User: What is the target?

Model: A ParB/Sulfiredoxin domain-containing protein from Streptomyces, possibly just one domain of it.

User: Here is its sequence: MKEMNGIHNPLSLDIIDAKGYLTGQETWDDDHVASIADSMRRHGWQGPPLVVLPEWAISYSGTHRLLAAAATGLESVPAVRLEDLFEACGLDLEAIVAAEDLMVTMHRPEILAHLPEGIRAAYTLDDIV

And the starting 63-residue minibinder: MKEYLRVAKYVLEHPKASAIDKIVLEAIIEIFENAEKQSEKVLMSAMHELRKFAKRLGVPINQ

Backbone model:
Amino acid sequence: MKEMNGIHNPLSLDIIDAKGYLTGQETWDDDHVASIADSMRRHGWQGPPLVVLPEWAISYSGTHRLLAAAATGLESVPAVRLEDLFEACGLDLEAIVAAEDLMVTMHRPEILAHLPEGIRAAYTLDDIV
Amino acid sequence: MKEYLRVAKYVLEHPKASAIDKIVLEAIIEIFENAEKQSEKVLMSAMHELRKFAKRLGVPINQ
């Protein structure tokens, strides 16, 4: 059991139902989703956890993998909360959005710019445009 | 919420909605069918996502 009053620095993986999350993206490539779904049926989930905003039911990353997981009925998908990813980097997401007058649902590039590039690459956060 | 649910069900049956589109639309419909159990933030996410589908497919949403 972790102490909530102390500072602990583990990056906890959450398990989510892909069908409970929206992409936040305007477009995707259906054929790419189908290709990933075919691989996922044989190999399960591959790649890094999704970076999610549970209180909004959206994923910040992995649009094609999210949709493939939903399409294949994969019951458990690894995820990490955006707030927890920021905390692991020594950042306070809530303070940043307040200080810069940002909204996590509208200002994705401005928010992600706070993360180290290595972290963005590791979680495939730079793949969105 | 009743207007959004009606539109979502209409868009789900649209001839141009792909199989992948339908997976997303079914999630949106589930959210709206259980709207009383959803937070305001989740409802806003679903409304925003539905507007994207409606715009792409040419389906108007009344306010």
């Amino acid at each position: 059991m972790k102490e909530m009053n102390g500072i602990h620095n583990p990056l906890s993986l959450d398990i989510i139902d892909a069908k409970g999350y929206l992409t936040g993206q305007e477009t995707w490539d259906d054929d790419h989703v189908a290709s990933i779904a075919d691989s996922m049926r044989r190999h399960g989930w591959q790649g890094p956890p999704l970076v999610v905003l549970p209180e909004w039911a959206i994923s910040y990353s992995g649009t094609h993998r999210l949709l493939a997981a939903a399409a294949t009925g994969l019951e458990s998908v690894p995820a990490v909360r955006l707030e927890d990813l920021f905390e692991a980097c020594g950042l306070d997401l809530e303070a940043i959005v307040a200080a810069e007058d940002l909204m996590v649902t509208m200002h994705r590039p401005e928010i992600l710019a706070h993360l180290p590039e290595g972290i963005r690459a590791a979680y495939t956060l730079d793949d969105i445009v | 919420m009743k207007e959004y649910l009606r539109v979502a069900k209409y868009v789900l049956e649209h001839p141009k909605a792909s199989a992948i589109d339908k997976i997303v639309l079914e999630a949106i419909i589930e959210i709206f069918e259980n709207a009383e159990k959803q937070s305001e933030k989740v409802l806003m996410s679903a409304m925003h996502e539905l507007r994207k589908f409606a715009k792409r497919l040419g389906v108007p949403i009344n306010q």

Where is the site?

Model: It spans the target's Lys19 to Val33, largely a loop, plus Glu55 to Ile58 and a helical patch around Leu67 and Ala71. The binder faces it with helices 2 and 3. All structures and binding changes here are computed predictions, not measurements.

User: Round one mutates the binder with I20F+V24M+E49S. Ile20 packs against the target's Trp28, Asp30, Val33 and Leu67, Val24 against Trp28, and Glu49 hydrogen-bonds to Thr23. Good idea or bad?

Model: Bad idea; predicted binding drops sharply, with no reliable pose. Larger side chains may crowd Trp28, but no mutation is tested separately.

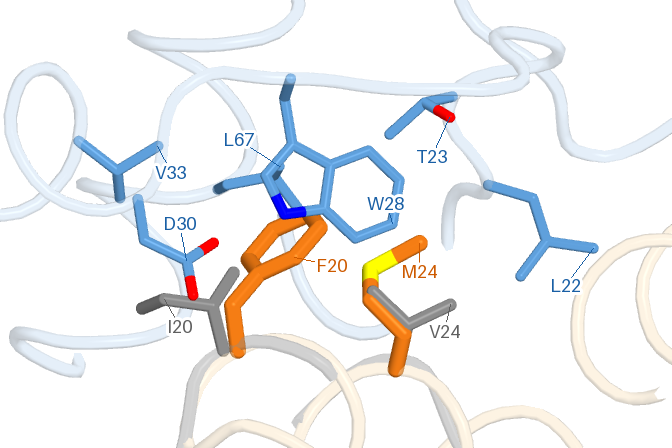
I20F and V24M on the earlier pose near target Trp28 and Leu67, with old side chains gray, new ones orange and target residues blue. Dashes in these pictures mark polar contacts in a single prediction; some don't hold up in repeat predictions, and the text doesn't count them.

User: Lys52 hydrogen-bonds to the target's Gly24 backbone and rests against Glu26. With K52D, would the binder hold more firmly?

Model: No, far less firmly in the prediction, which finds no dependable placement. A short acidic side chain is plausibly repelled by Glu26.

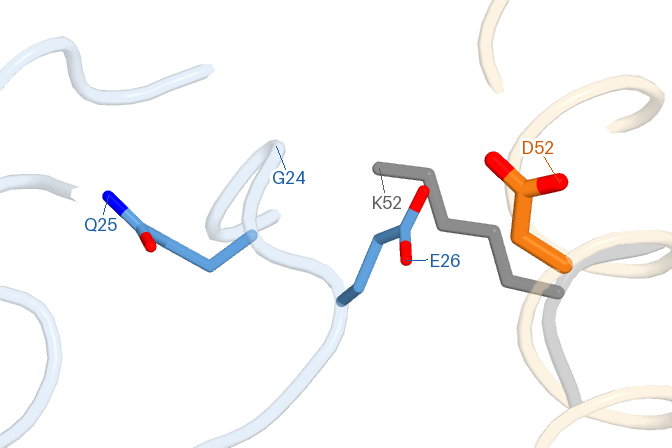
K52D on the earlier pose, near target Gly24 and Glu26.

User: I only have budget for improvements. Does S18A+I31V+E49D qualify? Ser18 hydrogen-bonds to target Asp30, Ile31 grazes Leu22, and Glu49 bonds to Thr23.

Model: It doesn't; predicted binding plunges and the pose is uncertain. Alanine lacks the hydroxyl and aspartate may fall short of Thr23; either could matter.

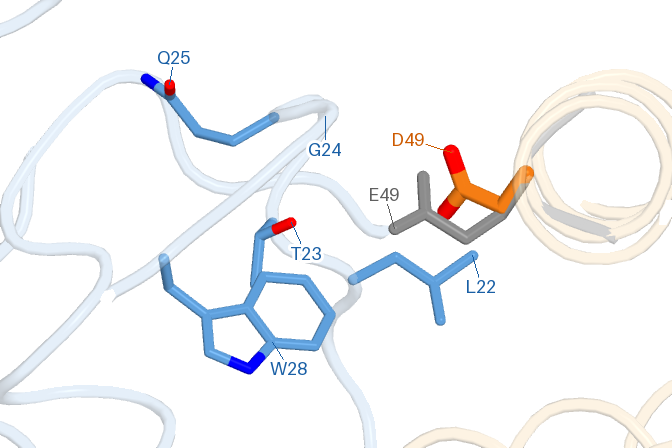
E49D on the earlier pose, near target Thr23.

User: K52Q replaces that lysine touching target Gly24 and Glu26. Is it a poorer binder than the incumbent?

Model: No, it is predicted to be better, and becomes the incumbent. Gln52 loses the Gly24 bond but stays against Glu26. Binder Glu49 gains packing and a backbone bond with Thr23, and Ser45 gains Ile58. Neutral glutamine may let helix 3 settle more closely.

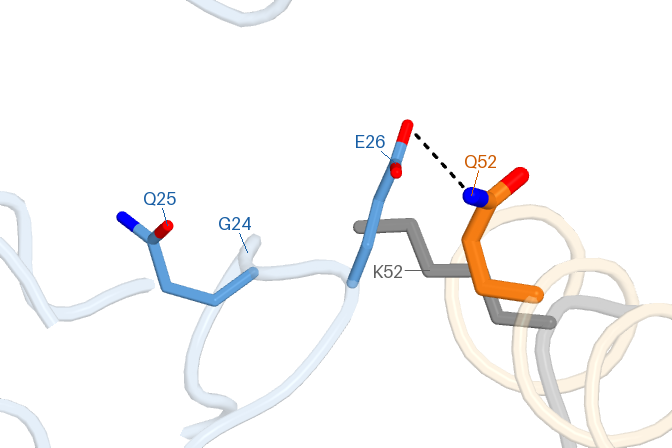
K52Q beside target Gly24 and Glu26.

User: Good idea or bad: V24I+A27G+F53H? Val24 and Phe53 lean on target Trp28, while Ala27 brushes Lys19 and Leu22.

Model: Bad idea; computed affinity falls steeply. Ile24 and His53 still meet Trp28, and Ile24 adds Leu67, but binder Ile20 loses Leu67 and Glu49 stops packing on Thr23. Glycine may loosen helix 2, and histidine is less hydrophobic than phenylalanine.

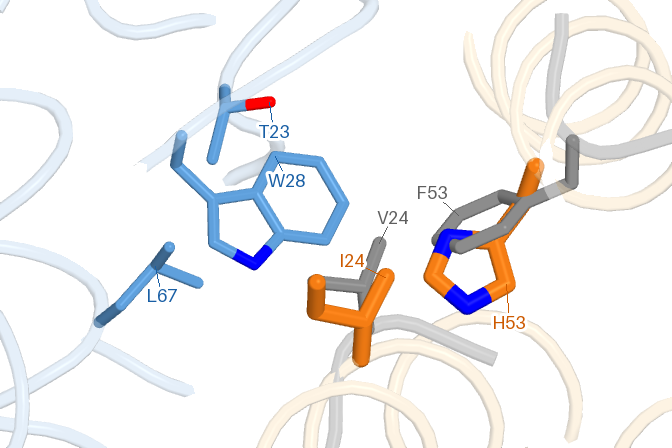
V24I and F53H around target Trp28 and Leu67.

User: Would A27I+E49D+R56P tighten the grip? Ala27 skims target Lys19 and Leu22, Glu49 contacts Leu22 and bonds to Thr23 and Gly24, and Arg56 just reaches Glu26.

Model: No, the modelled grip is much weaker, with no trustworthy pose. Proline could disrupt helix 3, though the other mutations are also suspects.

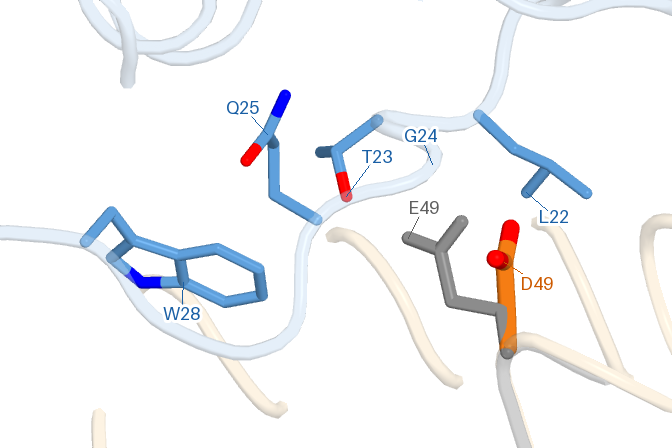
E49D on the earlier pose, near target Thr23 and Gly24.

User: Ile20 sits among target Trp28, Asp30, Val33 and Leu67. Does I20N earn a place in my budget?

Model: It doesn't; expected binding goes far down and no clear pose emerges. In this background, the hydrophobic contact is apparently hard to spare.

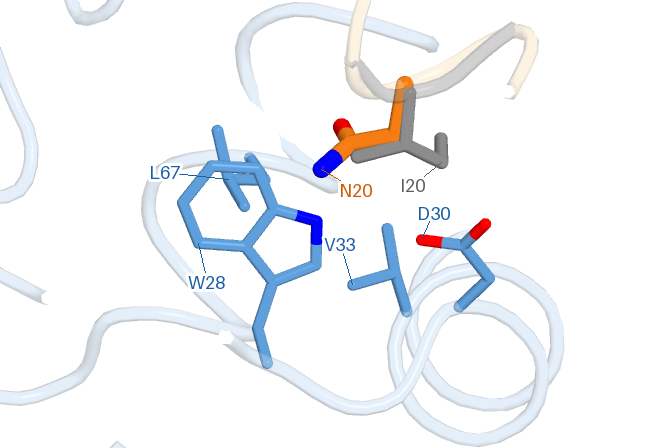
I20N on the earlier pose, near target Trp28, Asp30 and Val33.

User: A17Q+A19V+I20A changes the same isoleucine and two alanines without steady target contacts. A poorer binder?

Model: Yes, much poorer by prediction, and not reliably placed. Ala20 probably leaves a gap beside Trp28, though its effect isn't isolated.

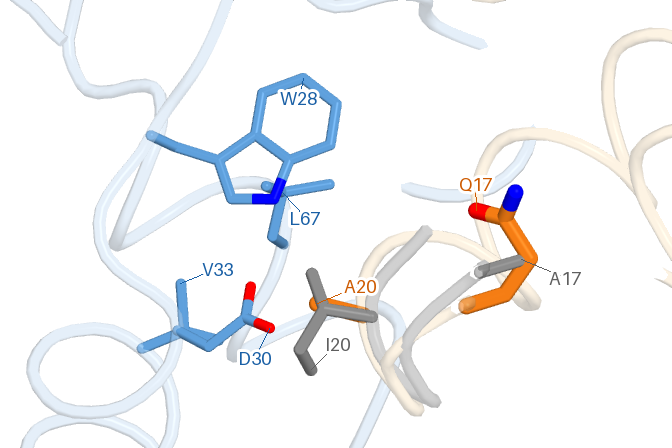
I20A and A17Q on the earlier pose, near target Trp28 and Val33.

User: Ser45 bonds to the target's Trp56 backbone and touches Ile58. Is S45N a good idea?

Model: A bad one; predicted affinity drops heavily. Asn45 keeps both contacts, and binder Ile28 and Arg56 gain Leu22 and Glu26 respectively. But Met44 loses Trp56, and Glu49 its Thr23 bonds. The larger side chain may displace helix 3.

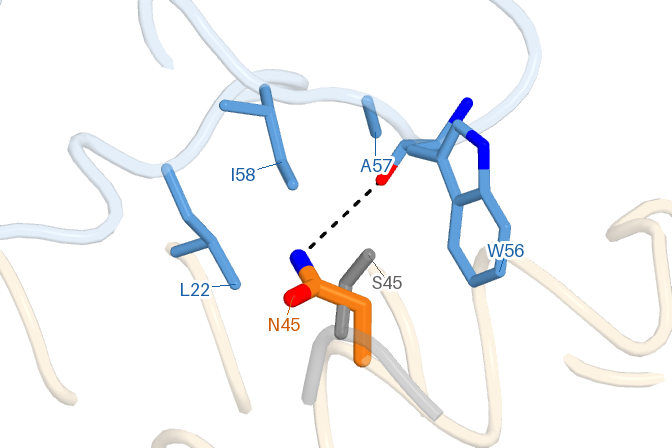
S45N beside target Trp56 and Ile58.

User: Would K41S+S45D+Q52E hold more firmly? Lys41 salt-bridges target Glu55 and lies against Trp56, Ser45 meets Trp56 and Ile58, and Gln52 meets Glu26.

Model: No, far less firmly as modelled, without a credible pose. Removing the salt bridge while adding acids likely suits this acidic surface badly.

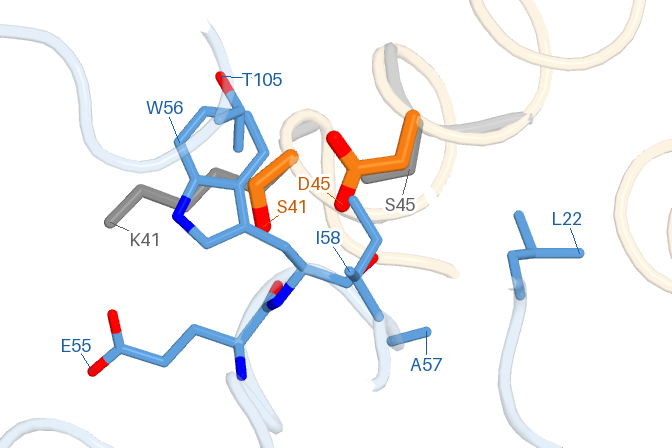
S45D and K41S on the earlier pose, near target Glu55 and Trp56.

User: Val24 rests on target Trp28. Does V24I alone qualify for the budget?

Model: It doesn't; predicted binding is about flat, so valine stays. Ile24 trades Trp28 for Leu22, Thr23 and Leu67, seemingly an even exchange. That suggests round five's loss involves A27G or F53H.

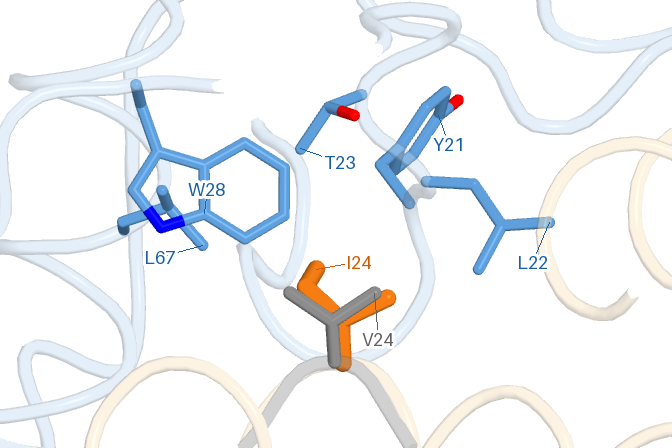
V24I among target Leu22, Thr23, Trp28 and Leu67.

User: Is I20N+A27V+E49K poorer than the incumbent? Ile20 contacts target Trp28, Asp30, Val33 and Leu67; Ala27 grazes Lys19 and Leu22; Glu49 engages Leu22, Thr23 and Gly24.

Model: No, it is computed to bind better, and all three mutations carry forward. Asn20 keeps Trp28 and Val33 and hydrogen-bonds to Asp30, which binder Ser18 releases and the like-charged Asp21 no longer crowds. Val27 packs against Lys19 and Leu22. Lys49 bonds to Thr23 and the backbones of Thr23 and Gln25. Since I20N loses alone, better filling at 27 or positive charge at 49 may compensate, but individual credit is unresolved.

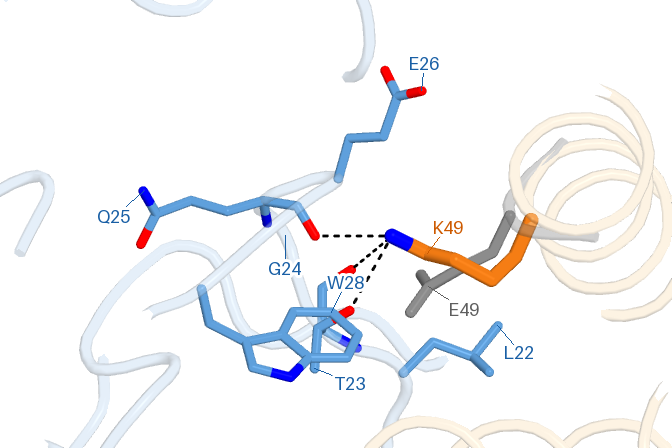
E49K beside target Thr23, Gln25 and Glu26.

User: Ile31 now packs against target Leu22, Ser39 brushes Glu55, and Met44 lies on Trp56. I31F+S39Q+M44W: good idea or bad?

Model: Bad idea; predicted binding collapses, leaving the pose unresolved. The two bulky aromatics may not fit.

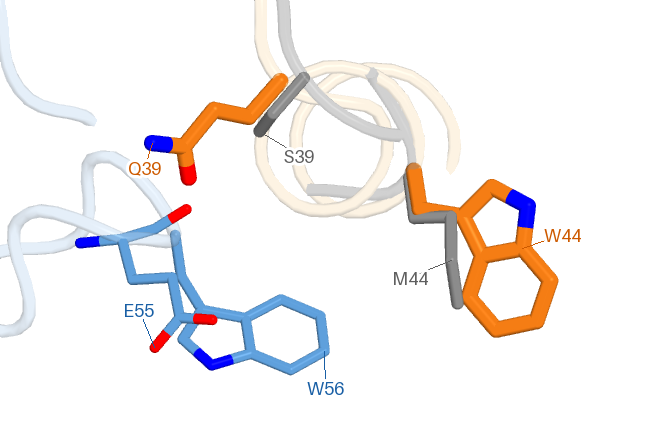
M44W and S39Q on the earlier pose, near target Glu55 and Trp56.

User: Would S18A+V27I+Q52Y bind more firmly? Ser18 now only grazes target Asp30, Val27 contacts Lys19 and Leu22, and Gln52 contacts Glu26.

Model: No, much less firmly, the prediction says, and no convincing pose appears. Extra bulk at 27 or 52 could be responsible.

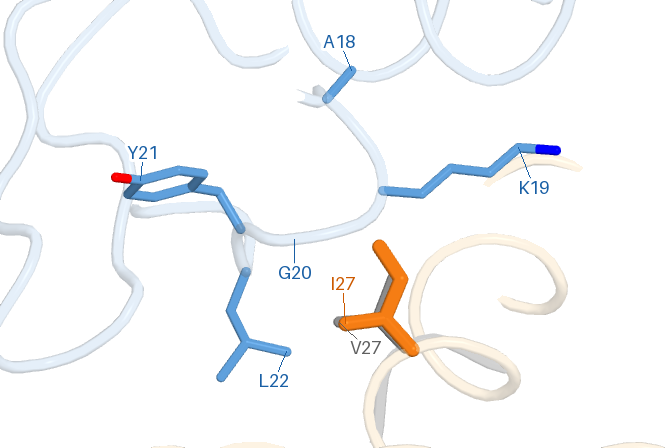
V27I on the earlier pose, near target Lys19 and Leu22.

User: Is N20S+V24R+K41H worth my budget? Asn20 meets target Trp28, Val33 and Asp30, Val24 meets Trp28, and Lys41 meets Glu55 and Trp56.

Model: It isn't; modelled binding goes far down. Ser20 loses Val33 and His41 loses Glu55. Arg24 bonds to Thr23 and, like Lys49, salt-bridges Glu26, but Lys49 loses hydrogen bonds and Phe53 leaves Trp28. The new charge pairs apparently cannot repay those losses.

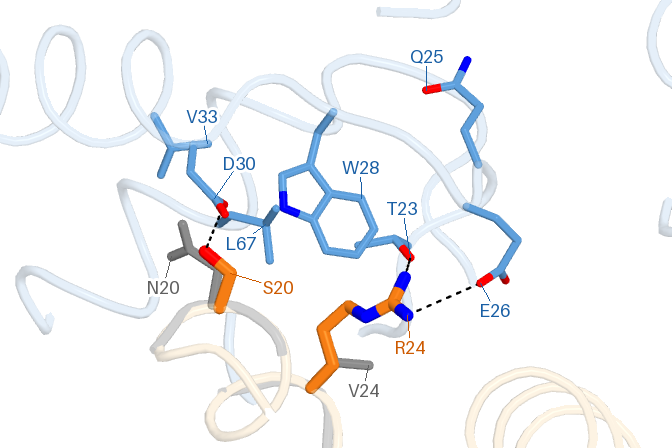
V24R and N20S near target Glu26, Trp28 and Asp30.

User: Is N20W+D21M+K49W a poorer binder? Asn20 bonds to target Asp30, Asp21 skims Trp28, and Lys49 bonds to Thr23 and Gln25.

Model: Yes, far poorer in the prediction, with no settled placement. Large rings probably disrupt both sets of hydrogen bonds.

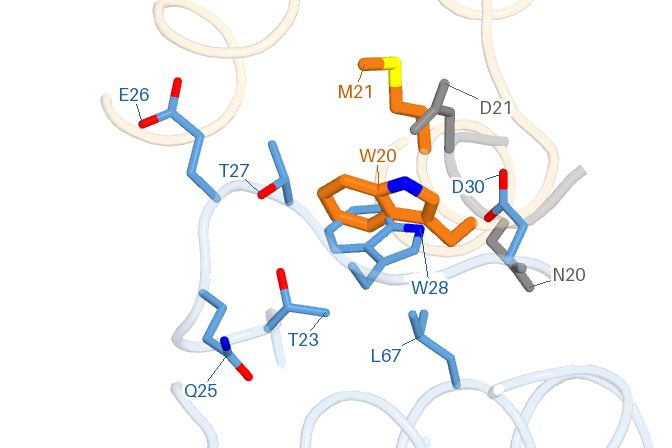
N20W and D21M on the earlier pose, near target Trp28 and Asp30.

User: Val27 touches target Lys19 and Leu22, Val42 touches Trp56 and Ala57, and Ser45 touches Trp56 and Ile58. Good idea or bad: V27I+V42E+S45E?

Model: Bad idea; expected affinity falls sharply and the pose is doubtful. Glutamates would plausibly bury charge near Glu55, though Ile27 may contribute.

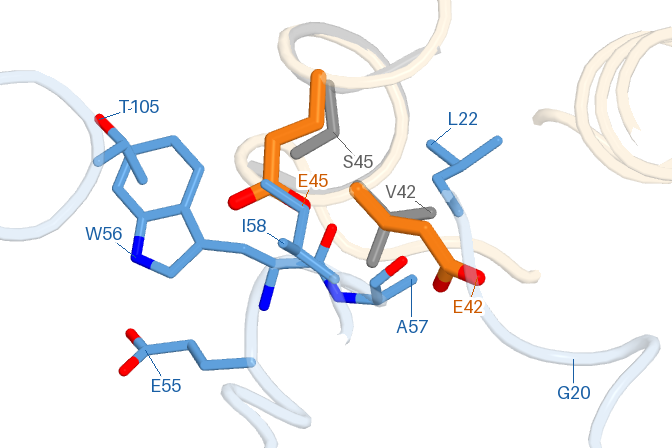
V42E and S45E on the earlier pose, near target Glu55, Trp56 and Ile58.

User: Which design is best overall?

Model: The round twelve design, carrying I20N+A27V+E49K+K52Q. It is predicted to bind far better than the start, with a confident interface.

Its sequence: MKEYLRVAKYVLEHPKASANDKIVLEVIIEIFENAEKQSEKVLMSAMHKLRQFAKRLGVPINQ

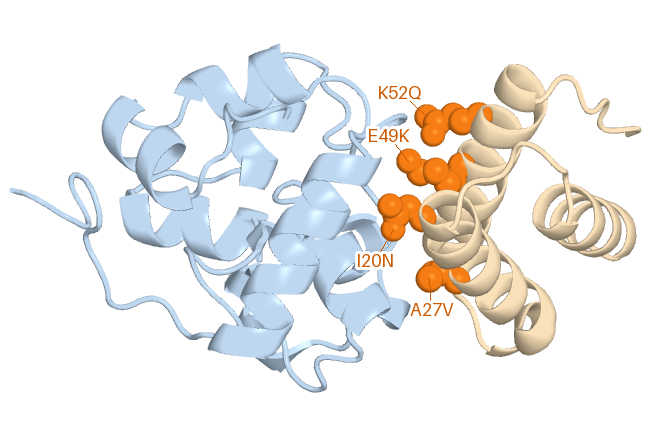
The final complex, target pale blue and binder pale orange, with side chains that differ from the start as orange spheres.

User: What does this target want from a binder?

Model: The predictions favor modest hydrophobic side chains on helix 2: Ile23 against target Leu67 and Ala71, Val24 against Trp28 (isoleucine is tolerated), and Val27, Ile28 and Ile31 around Leu22. Asn20 bonds to Asp30, but succeeds only alongside Val27 and Lys49.

On helix 3, they favor Lys41 pairing with Glu55, hydrophobic Val42 and Met44 against Trp56, and a small serine at 45 bonding to its backbone. Long, polar Lys49 bonds to the Thr23 loop, neutral Gln52 sits beside Glu26, and aromatic Phe53 covers Trp28.

They disfavor aspartate at 52 and enlarging Ser45. Other added acids on helix 3 and new bulky aromatics also look unwise, though that evidence comes from combined mutations.